User: How can a minibinder grip a surface made of a shallow-looking mix of aliphatic side chains, prolines and loop backbone, with charged residues nearby? The target is the ribose 1,5-bisphosphate phosphokinase PhnN from Pseudomonadota.

Target: MTGCLIFVVGPSGVGKDSLLAHARSSLENNQDFRFVRRHITRPATAGGEDHHALSRDEFADRLAAERFALHWDSHGLRYGIDREIDAWLRAGYTVVLNGSREHLPVARQCYPGMRVIAITASPAALAQRLAQRRRESTDEIIARIAHQPPLPEGLPVIEISNDDSLVAAGHALVDALQTHRQAVTEG

Starting binder: MSPLEQYMQDMKELGEQIDKGLKDNYELYKGTGARREYEYNFSVLMHLYPEFSMQLFERFLERVQ

Computed backbone of the complex, before any changes:
Amino acid sequence: MTGCLIFVVGPSGVGKDSLLAHARSSLENNQDFRFVRRHITRPATAGGEDHHALSRDEFADRLAAERFALHWDSHGLRYGIDREIDAWLRAGYTVVLNGSREHLPVARQCYPGMRVIAITASPAALAQRLAQRRRESTDEIIARIAHQPPLPEGLPVIEISNDDSLVAAGHALVDALQTHRQAVTEG
Amino acid sequence: MSPLEQYMQDMKELGEQIDKGLKDNYELYKGTGARREYEYNFSVLMHLYPEFSMQLFERFLERVQ
């Protein structure tokens, strides 16, 4: 049985980390699912993501030991996905990964059976959330919106909206994850 | 420079920054068939900066022709 690799993507400000935390909690006792913790050269106390914090030297050591299935650099940080996802996929697990549109083309080359959940919000809701952050300059806001690349053609995508409550969007994310899993196990 | 002249210069510069961002975004999407995503991003910026919406909508139309 082949597992299911699901990338969850969404623009800055859409609430992706909160929704993934909700889905991880809701599915924590479901033995069919595995949620990937990314390895990042960012301190564990920085940002809202629950990640494996590595120094740059620790990251380089793991990279040299070929421990990562995927890795990339972004905004001065290094990101790595442990090769254990390959064992999870061979065992038939549904593997959930916090991803970005920037890296989908490379990920698709490595995992052509991958699936996507795209978290969206209305333009008004996203604009309101970005304006409320207060710490970003006008240049930073424009760059975040202007440099979101398109989704690659032909990927199976489920779109979910985070316009309503976080709880409603979290339930929609759990449902979308199960829908993708069922499409693989029943196809 | 008077306060009004400074305001007008600041607004001109902001409009140019937004327009450059939209142009860069269009370059990512042109030829991909993903015009809807460019339209979404345009809409987000117009909600953030409604005072530029008419001006930038005209440039949007020029780009997608």
């Amino acid at each position: 049985m082949t597992g299911c690799l699901i990338f969850v993507v969404g623009p800055s400000g859409v609430g992706k980390d909160s929704l993934l935390a909700h889905a991880r909690s809701s599915l924590e006792n479901n033995q069919d699912f595995r949620f990937v913790r990314r390895h990042i050269t960012r301190p564990a106390t920085a940002g809202g993501e629950d990640h494996h914090a590595l120094s740059r030297d620790e990251f380089a050591d793991r990279l040299a030991a070929e421990r990562f299935a995927l890795h990339w650099d972004s905004h001065g940080l290094r990101y790595g996905i442990d090769r254990e996802i390959d064992a999870w996929l061979r065992a038939g697990y549904t593997v959930v990964l916090n991803g970005s549109r920037e890296h989908l083309p490379v990920a698709r080359q490595c995992y052509p059976g991958m699936r996507v959940i795209a978290i969206t919000a209305s333009p008004a809701a996203l604009a309101q959330r970005l304006a409320q952050r207060r710490r970003e300059s006008t240049d930073e806001i424009i760059a975040r919106i202007a440099h979101q690349p398109p989704l690659p053609e032909g990927l199976p995508v489920i779109e979910i909206s985070n316009d309503d409550s976080l709880v409603a969007a979290g339930h929609a994310l759990v449902d979308a994850l199960q829908t993708h899993r069922q499409a693989v196990t029943e196809g | 420079m008077s306060p009004l002249e400074q305001y007008m210069q600041d607004m001109k510069e902001l409009g140019e920054q937004i327009d450059k961002g939209l142009k860069d975004n269009y370059e990512l999407y042109k030829g991909t068939g993903a015009r809807r995503e460019y339209e979404y991003n345009f809409s987000v910026l117009m909600h953030l900066y409604p005072e530029f919406s008419m001006q930038l909508f005209e440039r949007f139309l020029e780009r997608v022709q």

Reply: It has to cover the nonpolar groups while finding partners for any polar ones it buries. Every structure and binding outcome discussed here comes from computational prediction, not measurement.

User: What does E37S do?

Reply: Binder Glu37, in helix 2, forms a salt bridge with target Arg101 and rests against Pro150. Predicted affinity falls with serine. The mutant has no reliable pose, but a short, neutral side chain presumably gives up the charge pair.

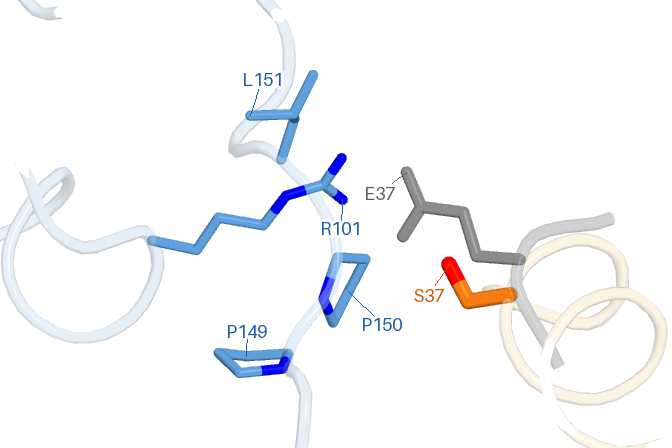
E37S near target Arg101 and Pro150, with the old side chain gray, the new one orange and target residues blue. Dashes in these pictures mark polar contacts in a single prediction; the description keeps to bonds found in a majority of the models.

User: And H47Y?

Reply: Binder His47, further along helix 2, lies against target Pro123 and Ala124. The mutation is computed to be unfavorable. Its contacts are uncertain, though tyrosine may fit this spot less well than the smaller imidazole ring.

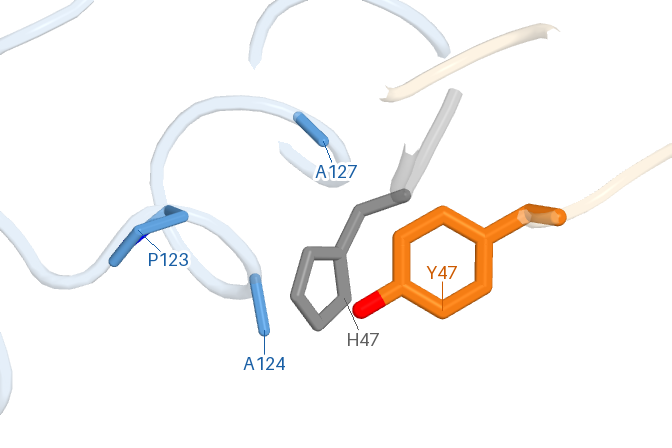
H47Y laid onto the parent's pose, near target Pro123, Ala124 and Ala127.

User: What if Y40W accompanies H47Y?

Reply: Binder Tyr40 hydrogen-bonds to the backbone of target Ala121 and touches that residue, Pro123 and Leu126. The double mutant is inferior by the score and cannot be placed confidently. Tryptophan lacks the hydroxyl that likely makes the bond, but its effect is not isolated.

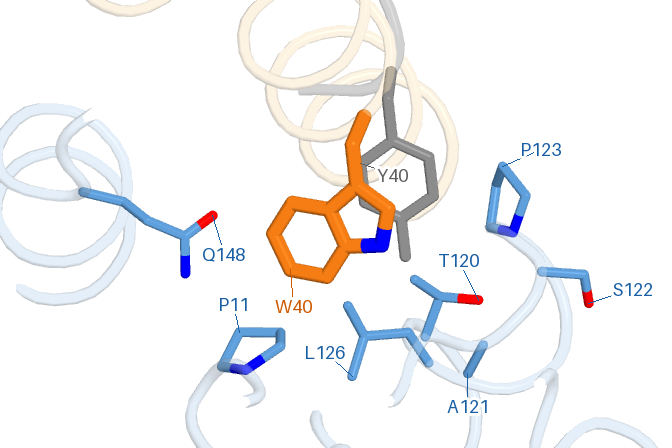
Y40W near target Ala121, Pro123 and Leu126.

User: How does Y29V fare?

Reply: Binder Tyr29, in helix 1, hydrogen-bonds to the backbone of target Gln148 and lies against Pro149 and Pro150. Valine is predicted to weaken binding. No dependable pose emerges, but aromatic rings stack well on prolines, and valine offers neither a ring nor a hydroxyl.

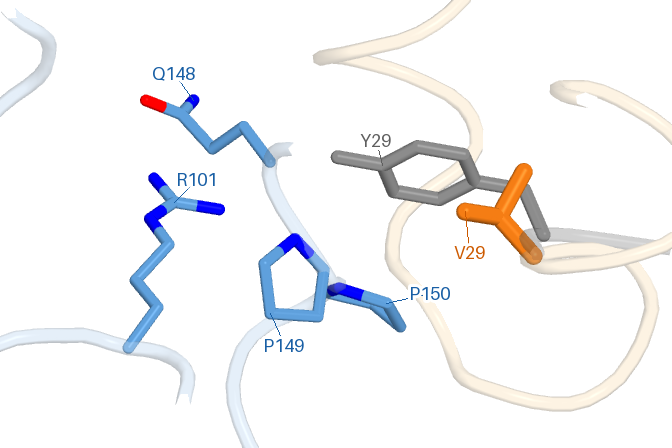
Y29V overlaid on the parent's pose, beside target Gln148, Pro149 and Pro150.

User: What about Q17K with E37D?

Reply: Binder Gln17, in helix 1, hydrogen-bonds to target Asp139, while binder Glu37 pairs with target Arg101. Predicted binding is improved, and this mutant becomes the parent sequence. Lys17 packs against Asp139 and forms a salt bridge with it. Asp37 keeps the bridge to Arg101 but loses contact with target Pro150. The added charge pair may explain the gain, although neither mutation is tested alone.

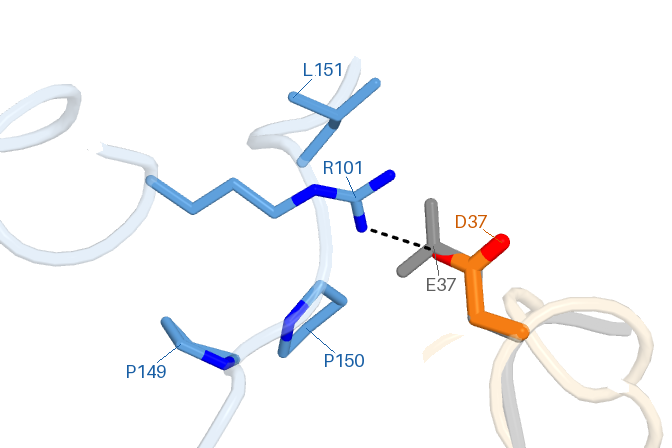
E37D near target Arg101, Pro150 and Leu151.

User: What happens with N25L on that parent?

Reply: Binder Asn25, in helix 1, touches target Ala146 and hydrogen-bonds to its backbone. Predicted affinity falls sharply. The new contacts are unresolved, but leucine cannot make that bond and may leave a backbone group covered without a partner.

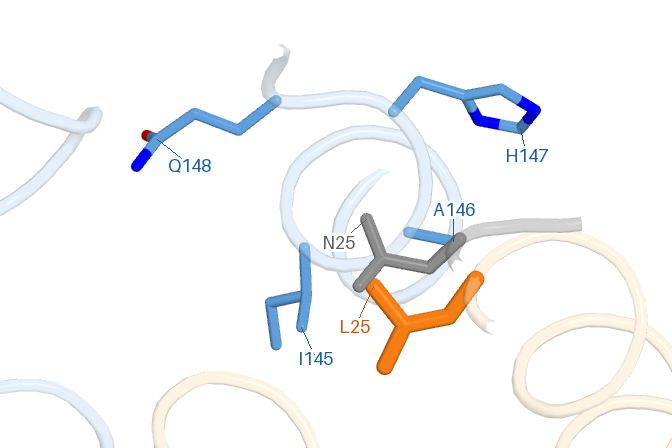
N25L near target Ile145, Ala146 and His147.

User: And L22F?

Reply: Binder Leu22, in helix 1, has no consistent contact with the target. Predicted binding is reduced, and the pose is uncertain. Interface contacts do not explain this result.

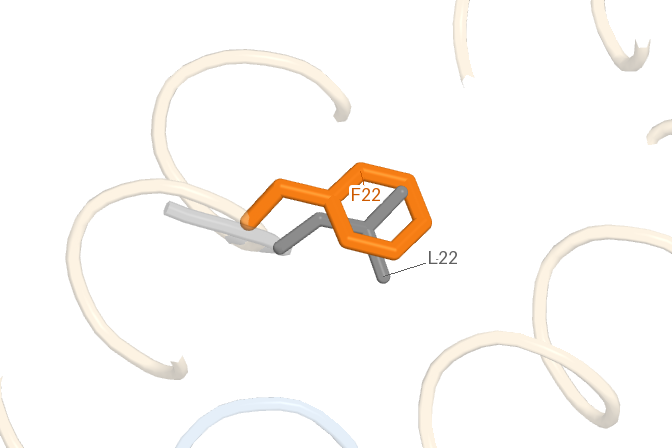
L22F, with no target residue close enough to draw.

User: What does N41M do?

Reply: In the parent sequence, binder Asn41 in helix 2 sits against target Ile145. Methionine is computed to be strongly unfavorable. No pose is trustworthy, but a longer, nonpolar chain may be a poor match for the nearby target backbone, to which Asn41 hydrogen-bonds in the starting design.

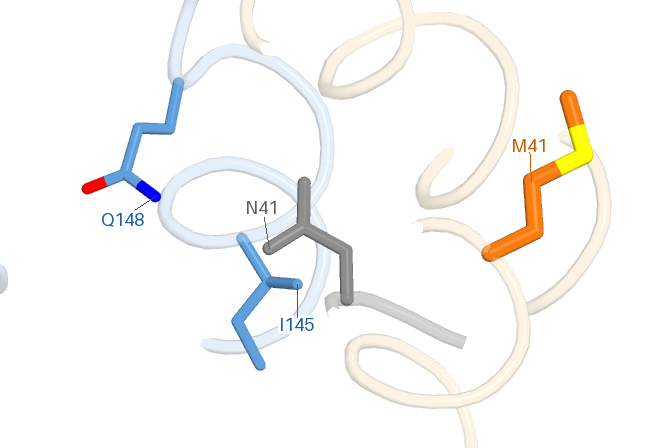
N41M laid onto the parent's pose, near target Ile145 and Gln148.

User: How about I18F together with L48K?

Reply: Binder Ile18 touches target Ile142, and binder Leu48 covers target Ala127, Leu130 and Ala131. This mutant is far inferior by the score, with no reliable placement. Lysine would bring charge into a nonpolar patch and phenylalanine could crowd Ile142, so either might be responsible.

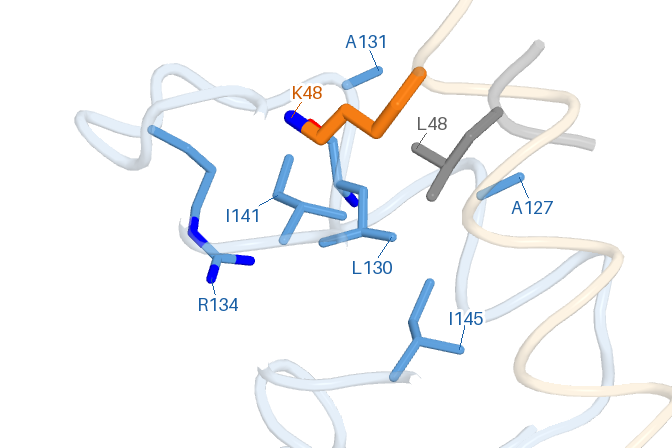
L48K near target Ala127, Leu130, Ala131 and Arg134.

User: What about Y29N?

Reply: Binder Tyr29 now hydrogen-bonds to the backbone of target Gln148 and Pro149 while lying against Pro149 and Pro150. Asparagine is predicted to weaken binding. Its contacts are unclear, but taken with valine, it suggests that the position depends on tyrosine's reach and ring, which polarity alone does not replace.

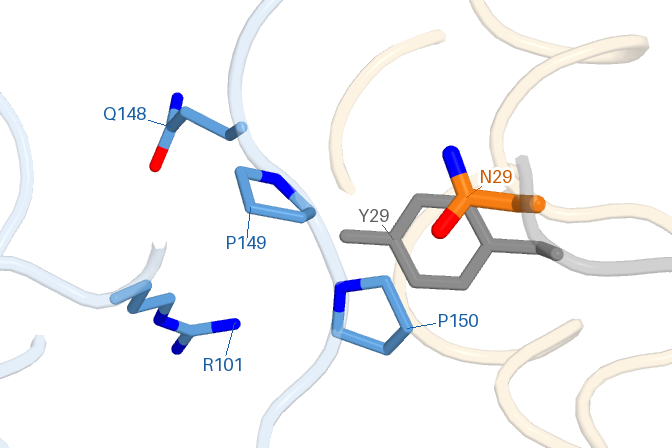
Y29N beside target Gln148, Pro149 and Pro150.

User: And L28F with N41D?

Reply: Binder Leu28 leans on target His147, and binder Asn41 on target Ile145. Predicted binding is greatly reduced, and no clear pose results. The bulkier ring may fit poorly, or aspartate may pay a cost for burying its charge; the pair cannot tell us which.

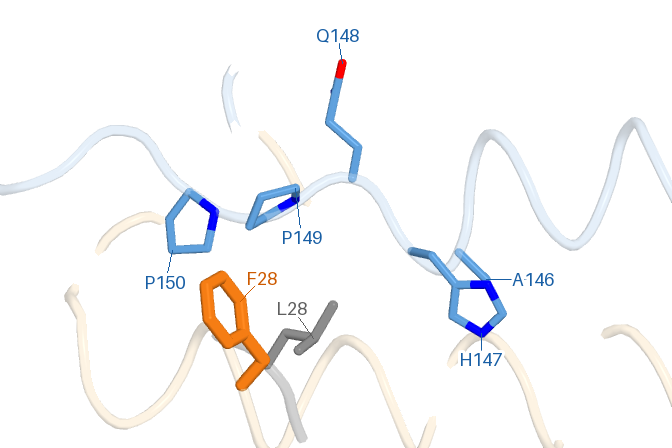
L28F overlaid on the parent's pose, near target Ala146, His147 and Gln148.

User: What if Y29M and N41M are combined?

Reply: Binder Tyr29 meets the target loop from Gln148 to Pro150, and binder Asn41 meets target Ile145. Predicted affinity falls steeply, leaving the contacts uncertain. N41M alone already causes a large predicted loss, so this says little about methionine at position 29.

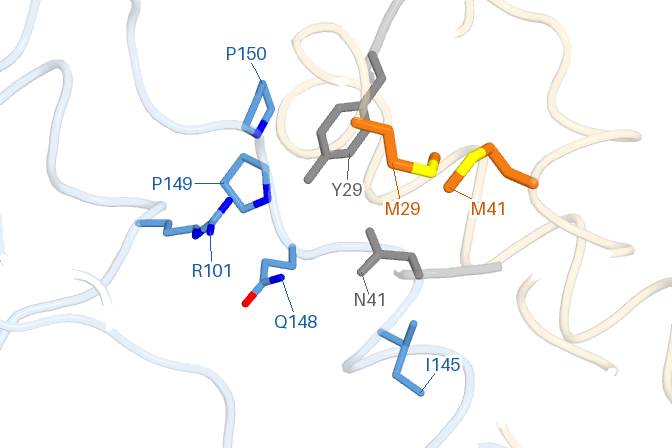
Y29M and N41M laid onto the parent's pose, near target Ile145, Gln148, Pro149 and Pro150.

User: How does H47I fare?

Reply: Binder His47 still rests on target Pro123 and Ala124. Isoleucine is predicted to weaken binding greatly. Without a dependable pose the reason is a guess, but a β-branched chain may suit both the helix and this surface less well than a flat ring.

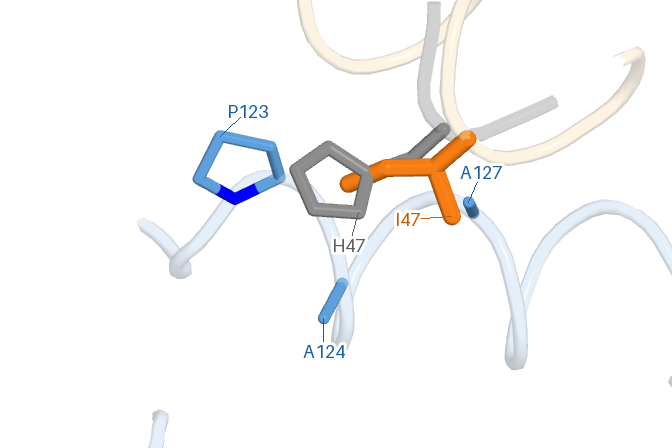
H47I near target Pro123, Ala124 and Ala127.

User: And H47V?

Reply: This replaces the same histidine against target Pro123 and Ala124, and the mutant is far inferior by the score. Its placement is also uncertain. Tyrosine, isoleucine and valine all trail histidine, which suggests that its particular shape and polarity matter.

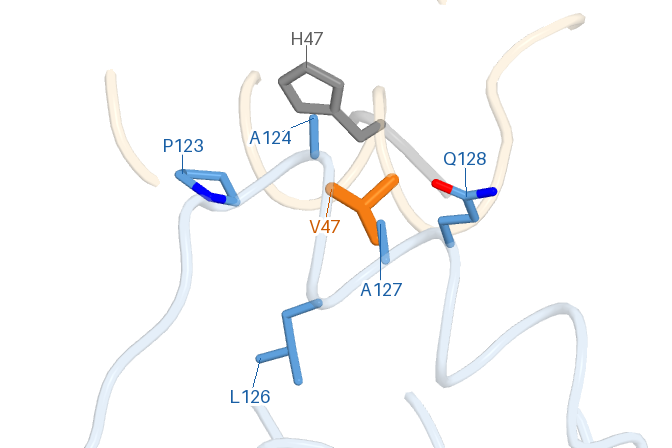
H47V overlaid on the parent's pose, near target Pro123, Ala124 and Ala127.

User: What does D19E do?

Reply: Binder Asp19, in helix 1, makes no lasting contact with the target. Predicted affinity rises sharply, and the mutation is carried forward. Glu19 has no steady target contact either, but the interface shifts elsewhere. Binder Asp24 gains a hydrogen bond to target His147, and binder Asp37 now touches target Pro150 and hydrogen-bonds to the backbone of Leu151. Meanwhile, binder Asn25 loses its hydrogen bond to target Ala146, and binder Asn41 and Tyr49 stop packing against target Ile145 and Thr138, respectively. Glutamate favors helices more than aspartate does and may steady helix 1, though the contacts do not establish a cause.

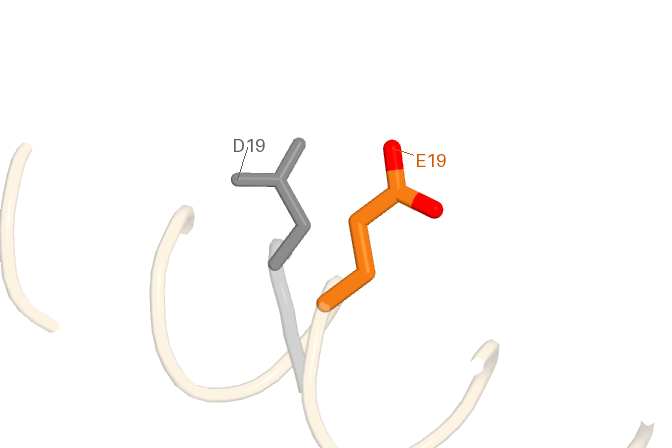
D19E, with no target residue near enough to draw.

User: Which design comes out best, and what does this target want from a binder?

Reply: The best carries Q17K, D19E and E37D. It is far superior to the start by the score, and its predicted interface is confident.

Final binder: MSPLEQYMQDMKELGEKIEKGLKDNYELYKGTGARRDYEYNFSVLMHLYPEFSMQLFERFLERVQ

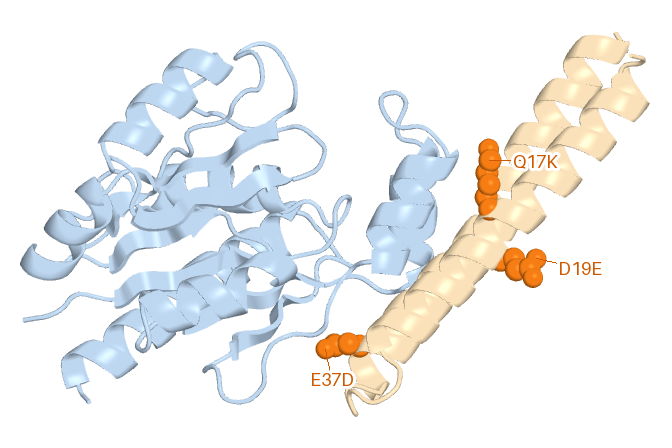
The final complex, with the target pale blue, the binder pale orange and the side chains changed by Q17K, D19E and E37D as orange spheres.

The predictions favor an aliphatic core, with binder Ile18, Val44, Leu45 and Leu48 covering the target helices around Leu126, Ala127, Ile142 and Ile145. They favor rings against the target's prolines: binder Tyr29 on Pro149 and Pro150, and binder Tyr40 and His47 on Pro123, with both tyrosines also hydrogen-bonding to target backbone. Small amides suit binder positions 25 and 41, beside the target stretch from Ile145 to Gln148. Complementary charges complete the interface, with binder Lys17, Arg36 and Asp37 pairing with target Asp139, Glu159 and Arg101, respectively. Away from the contacts, glutamate is preferred to aspartate at binder position 19, and leucine to phenylalanine at 22.

The predictions disfavor serine in place of the acid at 37, smaller side chains at 29, nonpolar replacements at 25 or 41, and tyrosine or β-branched residues at 47. A charge at 48 also looks risky, although that evidence comes only from a double mutant.